# Antibody Fv variants against a retroviral aspartyl protease

Target, a retroviral aspartyl protease: MGLFEVQVGVGRMGTDETATIGALVDTGAAHSVMPESLLKRLGLSPLEYRPYSIADGSEVEYGYGIARFSYEGREFPCPVIFGSEDQFLLGATTLQIFNLMVDPAEEKLVAKPLRARTI

Starting Fv (heavy chain H: and light chain L:, each numbered sequentially): VH: EVQLVESGGGLVQPGGSLRLSCAASGFTIIYALMNWVRQAPGKGLEWVGEIRKYSSIITTHYAESVKGRFTISRDDSKNSLYLQMNSLKTEDTAVYYCARQGIGFRTPDRSYSEESPWGQGTTVTVSS VL: DIVMTQTPLSLSVTPGQPASISCKSSQSLVNGTGHDSLNWVLQKPGQSPQRLIYEASNRDSGVPDRFSGSGSGTDFTLKISRVEAEDVGVYYCMQDLRYYTFGQGTKLEIK

Co-folded model of the target and the binder:
Amino acid sequence: MGLFEVQVGVGRMGTDETATIGALVDTGAAHSVMPESLLKRLGLSPLEYRPYSIADGSEVEYGYGIARFSYEGREFPCPVIFGSEDQFLLGATTLQIFNLMVDPAEEKLVAKPLRARTI
Amino acid sequence: EVQLVESGGGLVQPGGSLRLSCAASGFTIIYALMNWVRQAPGKGLEWVGEIRKYSSIITTHYAESVKGRFTISRDDSKNSLYLQMNSLKTEDTAVYYCARQGIGFRTPDRSYSEESPWGQGTTVTVSS
Amino acid sequence: DIVMTQTPLSLSVTPGQPASISCKSSQSLVNGTGHDSLNWVLQKPGQSPQRLIYEASNRDSGVPDRFSGSGSGTDFTLKISRVEAEDVGVYYCMQDLRYYTFGQGTKLEIK
């Protein structure tokens, strides 16, 4: 499975400043992760801290908040984790909010087809 | 202040190897997209390759002309970027630059960018 | 591969006169944020390259306002409203949508 990056805009809800971020698409991550220093520069603060289980069985706390994400002319509030300085991950919840899915053959994001069967 | 300083260039015979270094100061390369670009004598700029880190994953990409012969690496503890050049050809004779692509920011009123410097270059000469 | 084509490849300008350089890409440079991944880079004689313009139209810090970039998608232009002697060098357009690709360069000389 190939890894690929996309460029997304990231900012604070209620403000207009937007950073252009190259983020690795990682559907194994529930929430997108961005460096804490970058999010704080954009004026975000964590809404709360959440424990996460890591591979060795221990728990680590990371800040959790909501950032304004923009992609291809659309913007949505999305969950974001205040991560370490090397973390630029676009997670599954952000993709679902944008109604996007991964095209692994072309290594790109594509619109997720909606089905009318659920009427 | 943000700076990049290349080193390690020199004269080498075809088929030889050389390792270039690029020391960064004034920023950390941890989240930077770093590139090598070269310029043969009297010619234009040519991209050589890139390196980026996304947490525990490091990605590299190379121009077709150097793929399989050149390897980009980084040492975050030394804030340094490297270019290992193997199986050198006379066509690889060039000045080699490292460069950073900074993060861009915008508001409705203006746009601005982190500094996106190029180093001074280091010269590699491949000849018999 | 995204191919970048510059015209003209050489330009000789009387001081104080305008200059214009065109850059065309083989495919759209619009990125995921809706902005053009197009840069203009100047290499002055005997110096390393320096970026002048990013995202097609934004001047880097310290770049004089006589430099302006315009265009979108596949067609881009760099303009110098009044050329000065210090503007001599080679101008490259560069895309950074997917890796880097440079135009052939435009050598600017003073008449």
């Amino acid at each position: 499975m190939g890894l690929f990056e996309v460029q997304v805009g990231v900012g604070r809800m209620g403000t207009d400043e937007t950073a252009t971020i190259g983020a690795l698409v990682d559907t194994g991550a529930a929430h997108s992760v961005m460096p804490e220093s970058l999010l704080k520069r954009l004026g975000l603060s964590p809404l709360e801290y959440r424990p996460y289980s890591i591979a060795d069985g221990s728990e680590v706390e990371y800040g959790y908040g909501i950032a304004r994400f923009s992609y291809e002319g659309r913007e949505f509030p999305c969950p974001v984790i205040f991560g370490s300085e090397d973390q630029f991950l676009l997670g599954a919840t952000t993709l679902q909010i944008f109604n996007l899915m991964v095209d692994p053959a072309e290594e790109k994001l594509v619109a997720k087809p909606l089905r009318a069967r659920t009427i | 202040e943000v700076q990049l300083v290349e080193s390690g260039g020199g004269l080498v015979q075809p088929g030889g190897s050389l390792r270039l270094s690029c020391a960064a100061s004034g920023f950390t390369i941890i989240y930077a997209l770093m590139n090598w670009v070269r310029q043969a004598p009297g010619k234009g700029l040519e991209w050589v390759g890139e390196i980026r880190k996304y947490s525990s994953i490091i990605t590299t990409h190379y121009a077709e002309s150097v793929k399989g012969r050149f390897t980009i690496s980084r040492d975050d503890s030394k804030n340094s970027l490297y270019l290992q050049m193997n199986s050198l050809k006379t066509e690889d004779t060039a000045v080699y630059y490292c460069a950073r692509q900074g993060i861009g920011f915008r508001t409705p009123d203006r746009s601005y960018s982190e500094e996106s410097p190029w180093g001074q270059g280091t010269t590699v000469t491949v000849s018999s | 591969d995204i191919v970048m084509t510059q015209t003209p490849l050489s330009l000789s300008v009387t001081p104080g006169q305008p200059a214009s350089i065109s850059c065309k890409s083989s495919q759209s440079l619009v990125n995921g944020t809706g902005h053009d991944s197009l840069n203009w880079v100047l290499q002055k004689p005997g110096q390393s390259p320096q970026r002048l313009i990013y995202e097609a139209s934004n001047r880097d810090s310290g770049v004089p306002d006589r430099f302006s970039g315009s265009g979108s998608g596949t067609d881009f232009t760099l303009k110098i409203s009044r050329v000065e002697a210090e503007d001599v060098g080679v101008y490259y357009c560069m895309q950074d949508l997917r890796y880097y690709t440079f135009g052939q360069g435009t050598k600017l000389e003073i008449k």

All structures and effects on binding described here came from computation, and none was measured in an experiment.

## CDR-H3 and the light-chain loops

The first design introduced H:G104V in CDR-H3, where the glycine formed a main-chain hydrogen bond with the backbone of target Thr20. The mutation was predicted to be strongly beneficial, and this design became the running best. Valine kept that bond, while H:Arg106 gained a hydrogen bond to target Thr20 and H:Tyr112 lost one to target Glu17. Since valine added no contact of its own, its β-branched side chain may have helped by holding the loop in an extended shape suited to pairing with the target strand.

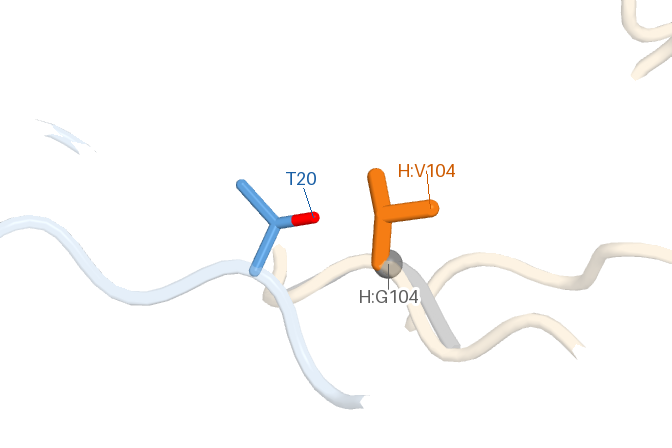
H:G104V beside target Thr20, with the old side chain in gray, the new one in orange and the target in blue. The close-ups each come from a single predicted structure, whose polar contacts are dashed; the discussion ignores those that don't recur across predictions.

In CDR-L2, L:E55N replaced a glutamate that only grazed target Thr20. The predicted effect was neutral, so the running best stood. Asparagine made no lasting contact with the target, suggesting that neither side chain contributed much from this peripheral position.

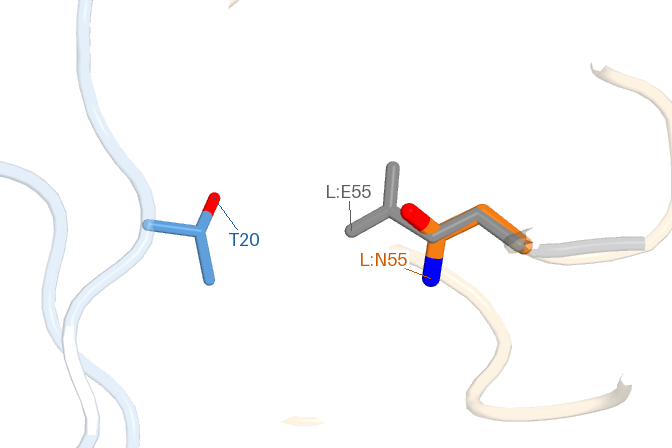
L:E55N shown with target Thr20.

H:T107H put an imidazole ring in place of a CDR-H3 threonine that rested against target Glu17. It was predicted to be strongly deleterious and was not kept. Histidine still lay against the glutamate and added a hydrogen bond to it, but contacts between H:Ile57 and target Leu3 and between L:Thr33 and target Thr20 disappeared. The larger residue may have shifted the whole Fv, at a cost that one hydrogen bond could not repay.

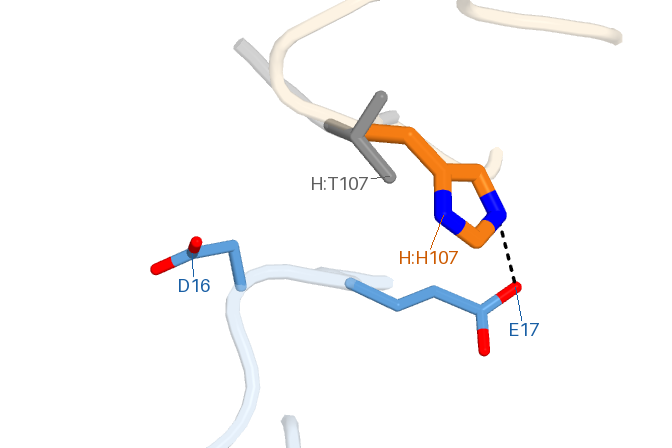
H:T107H with target Asp16 and Glu17.

The next design carried L:T33Y, at a CDR-L1 threonine nestled against target Val8 and Thr20. A strongly deleterious effect was predicted, and threonine stayed. The complex could not be modelled with confidence, which left the tyrosine's contacts unknown. One possibility is that a phenol ring was too large for the space beside these target strands.

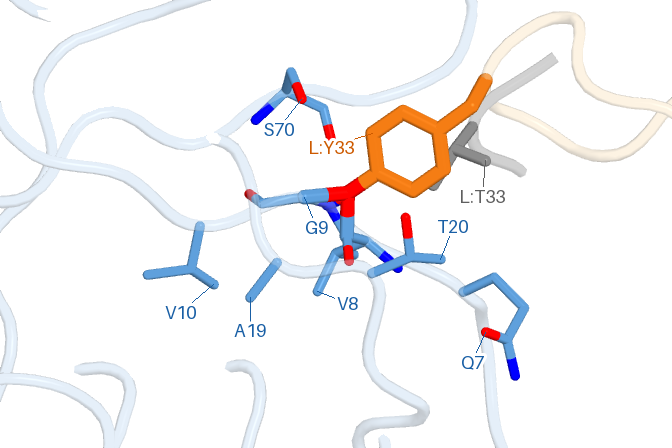
L:T33Y among target residues including Gln7, Val8, Gly9, Thr20 and Ser70.

Back in CDR-H3, H:Y112I exchanged a tyrosine that made only glancing contact with target Arg41 in the running best. This mutation was predicted to be deleterious and was dropped. Isoleucine had no consistent partner on the target. So small a change in contacts hardly explained the result, although the aromatic ring might have supported the loop's shape.

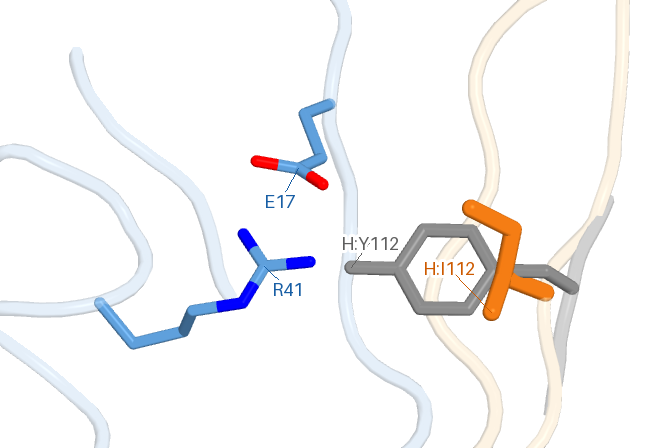
H:Y112I with target Glu17 and Arg41.

## CDR-H2 and CDR-H1

H:S55F enlarged a CDR-H2 serine that shared a backbone hydrogen bond with target Asp86 and lay against target Gln87. The change was predicted to be deleterious, leaving the running best as it was. Phenylalanine preserved both interactions, and H:Tyr112 gained a hydrogen bond to target Arg41, so the contacts offered no clear cause. A bulky hydrophobic ring may have been a poor neighbor for this polar stretch of target loop.

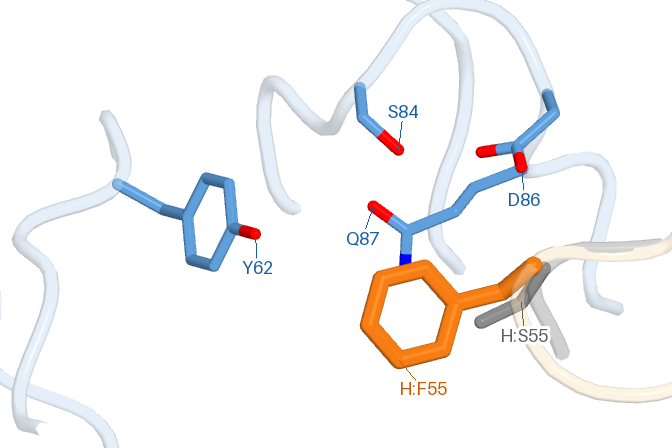
H:S55F with target Tyr62, Ser84, Asp86 and Gln87.

In the same CDR, H:R52F replaced an arginine that formed a salt bridge with target Glu5, hydrogen-bonded to the backbone of target Gly22 and touched target Phe88. Predicted to be strongly deleterious, the mutation was set aside. No reliable binding arrangement emerged for this design. Phenylalanine supplies neither a positive charge nor side-chain hydrogen bonds, so the loss of two polar anchors was the likely cause.

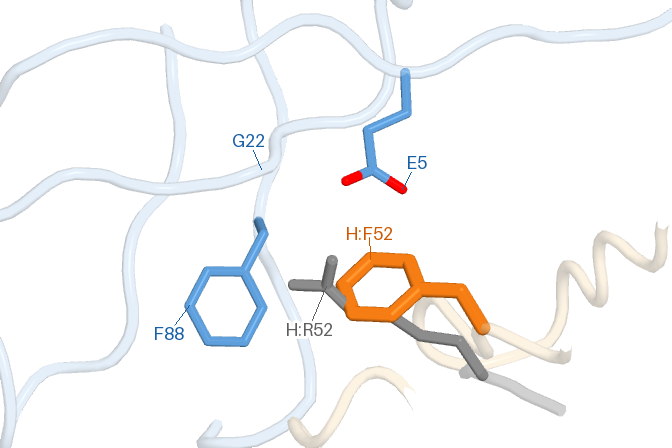
H:R52F with target Glu5, Gly22 and Phe88.

H:S55G removed the side chain of the serine that contacted target Gln87 and bonded through its backbone to target Asp86. This was predicted to be beneficial, and it joined H:G104V in the running best. Glycine kept the backbone bond and gave up the glutamine contact, while H:Ile57 came to rest against target Leu24. Its small size and conformational freedom probably let CDR-H2 settle more comfortably on the target.

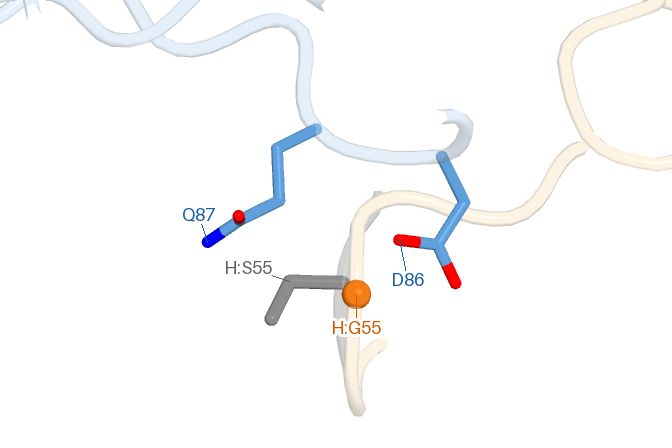
H:S55G beside target Asp86 and Gln87.

In CDR-H1, H:Y31F took the hydroxyl from a tyrosine lying against target Glu85 and Phe88. The predicted effect was deleterious, and tyrosine was retained. Phenylalanine still touched target Glu85 but met target Asp86 in place of Phe88. Trading an aromatic partner for a second acidic one plausibly left the nonpolar ring in less suitable surroundings.

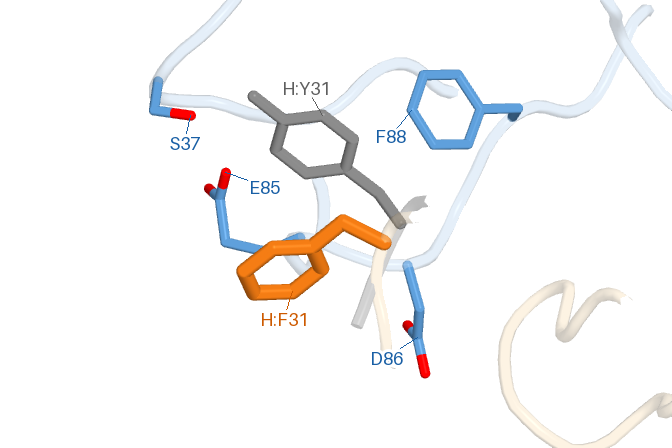
H:Y31F with target Ser37, Glu85, Asp86 and Phe88.

## Backbone contacts at target Thr18 and Glu72

H:R106W altered a CDR-H3 arginine that paired backbone to backbone with target Thr18 and hydrogen-bonded to target Thr20. The mutation was predicted to be beneficial and was carried into the running best. Tryptophan maintained both bonds and also pressed against target Thr18, while H:Thr107 picked up a contact with target Asp16. The indole probably suited this strand because it offers a broad, rigid surface while still being able to donate a hydrogen bond.

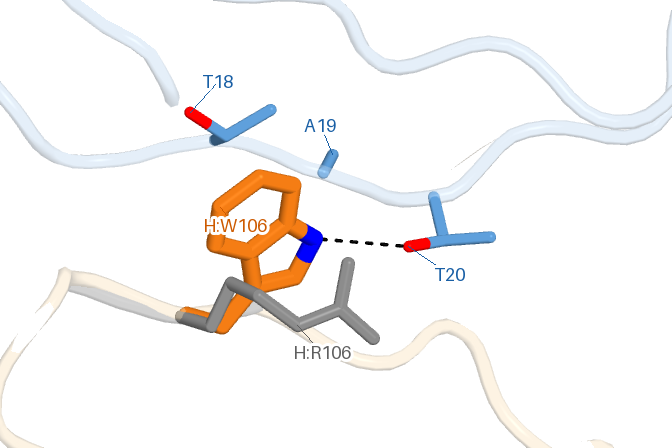
H:R106W alongside target Thr18, Ala19 and Thr20.

L:G32L added a side chain to a CDR-L1 glycine whose main chain bonded to that of target Glu72. It was predicted to be strongly deleterious, so glycine remained. Leucine held the bond and made contact with target Tyr71 and Glu72, and H:Tyr54 gained packing against target Glu5 and Ala23. However, L:Asn31, L:Thr33 and H:Arg52 lost their respective contacts with target Gln7, Thr20 and Phe88. Making room for leucine seemed to have disturbed the fit of both antibody chains.

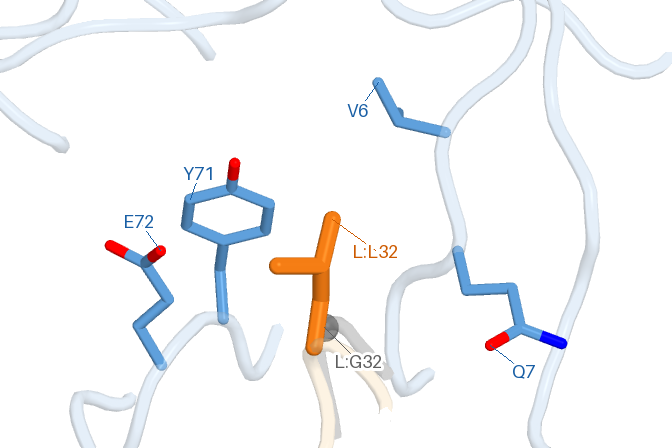
L:G32L with target Val6, Gln7, Tyr71 and Glu72.

## Around target Asp86 and Phe88

H:Y54V shortened a CDR-H2 tyrosine that hydrogen-bonded to target Glu5 and leaned on target Leu24 and Phe88. The effect was predicted to be strongly deleterious, and the running best was unchanged. Valine kept both hydrophobic contacts but could not make the hydrogen bond. That pointed to the hydroxyl as important, though the ring's greater surface may also have mattered.

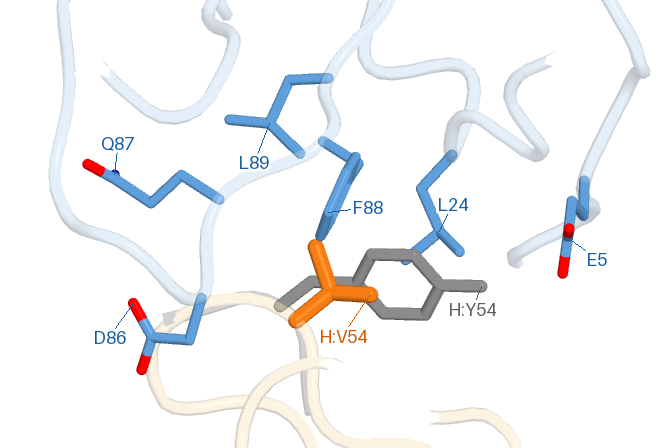
H:Y54V among target residues including Glu5, Leu24 and Phe88.

H:G55Y changed the CDR-H2 glycine whose only contact was its backbone bond to target Asp86. Tyrosine was predicted to be deleterious here and was not adopted. It retained the bond and lay against target Asp86 and Gln87. Elsewhere, H:Tyr112 gained a hydrogen bond to target Glu17, but H:Tyr54 lost touch with target Phe88. As with phenylalanine at this position, a large ring may have kept the loop from seating well.

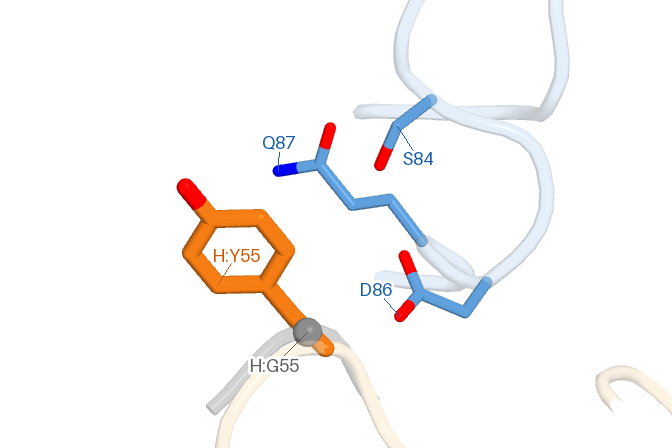
H:G55Y with target Ser84, Asp86 and Gln87.

In CDR-H1, H:I30F swapped an isoleucine that sat against target Glu85 and Asp86 for an aromatic residue. The mutation was predicted to be neutral, and the running best kept isoleucine. Phenylalanine touched the same residues, suggesting that the site had room for a ring but nothing extra to offer it.

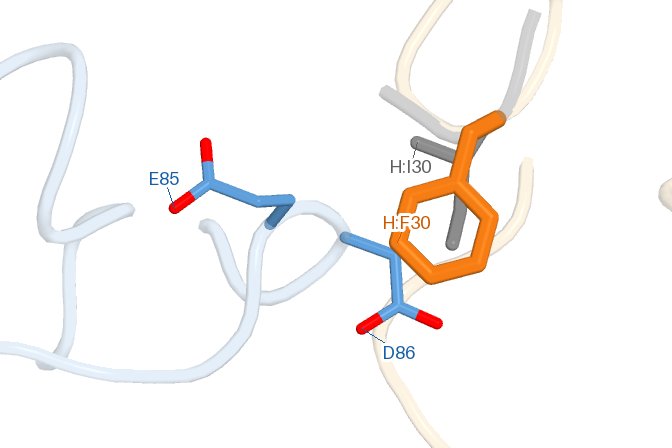
H:I30F beside target Glu85 and Asp86.

## The interface as a whole

The best design overall combined H:G104V, H:S55G and H:R106W, and its predicted binding was far better than that of the starting Fv.

Its sequence: VH: EVQLVESGGGLVQPGGSLRLSCAASGFTIIYALMNWVRQAPGKGLEWVGEIRKYGSIITTHYAESVKGRFTISRDDSKNSLYLQMNSLKTEDTAVYYCARQGIVFWTPDRSYSEESPWGQGTTVTVSS VL: DIVMTQTPLSLSVTPGQPASISCKSSQSLVNGTGHDSLNWVLQKPGQSPQRLIYEASNRDSGVPDRFSGSGSGTDFTLKISRVEAEDVGVYYCMQDLRYYTFGQGTKLEIK

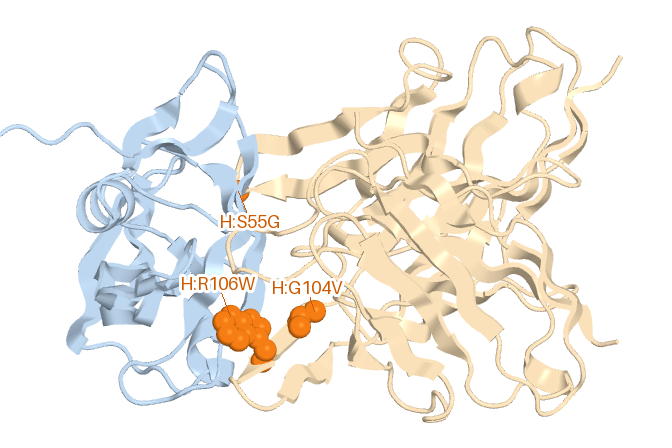
The whole final complex, with the target in pale blue, the Fv in pale orange and the side chains changed by H:S55G, H:G104V and H:R106W as orange spheres.

The predictions favored a CDR-H3 that paired its backbone with the target strand at Thr18 and Thr20, with β-branched H:Val104 and aromatic, hydrogen-bonding H:Trp106. Between them, H:Phe105 contacted target Ala19, Leu38, Arg41 and Leu42, although it was never varied. In CDR-H2, they favored positively charged H:Arg52 and hydroxyl-bearing H:Tyr54, both engaging target Glu5 and Phe88. Tyrosine was also preferred over phenylalanine at H:31 and over isoleucine at H:112.

Around these anchors, the predictions favored small residues: glycine at H:55 and L:32, where the backbone bonded to target loops, and threonine at H:107 and L:33. Positions H:30 and L:55 tolerated the one alternative tried at each. The main changes to avoid, by these predictions, were removing the polar partners of target Glu5 and placing bulky side chains at the small positions, even where they added local contacts.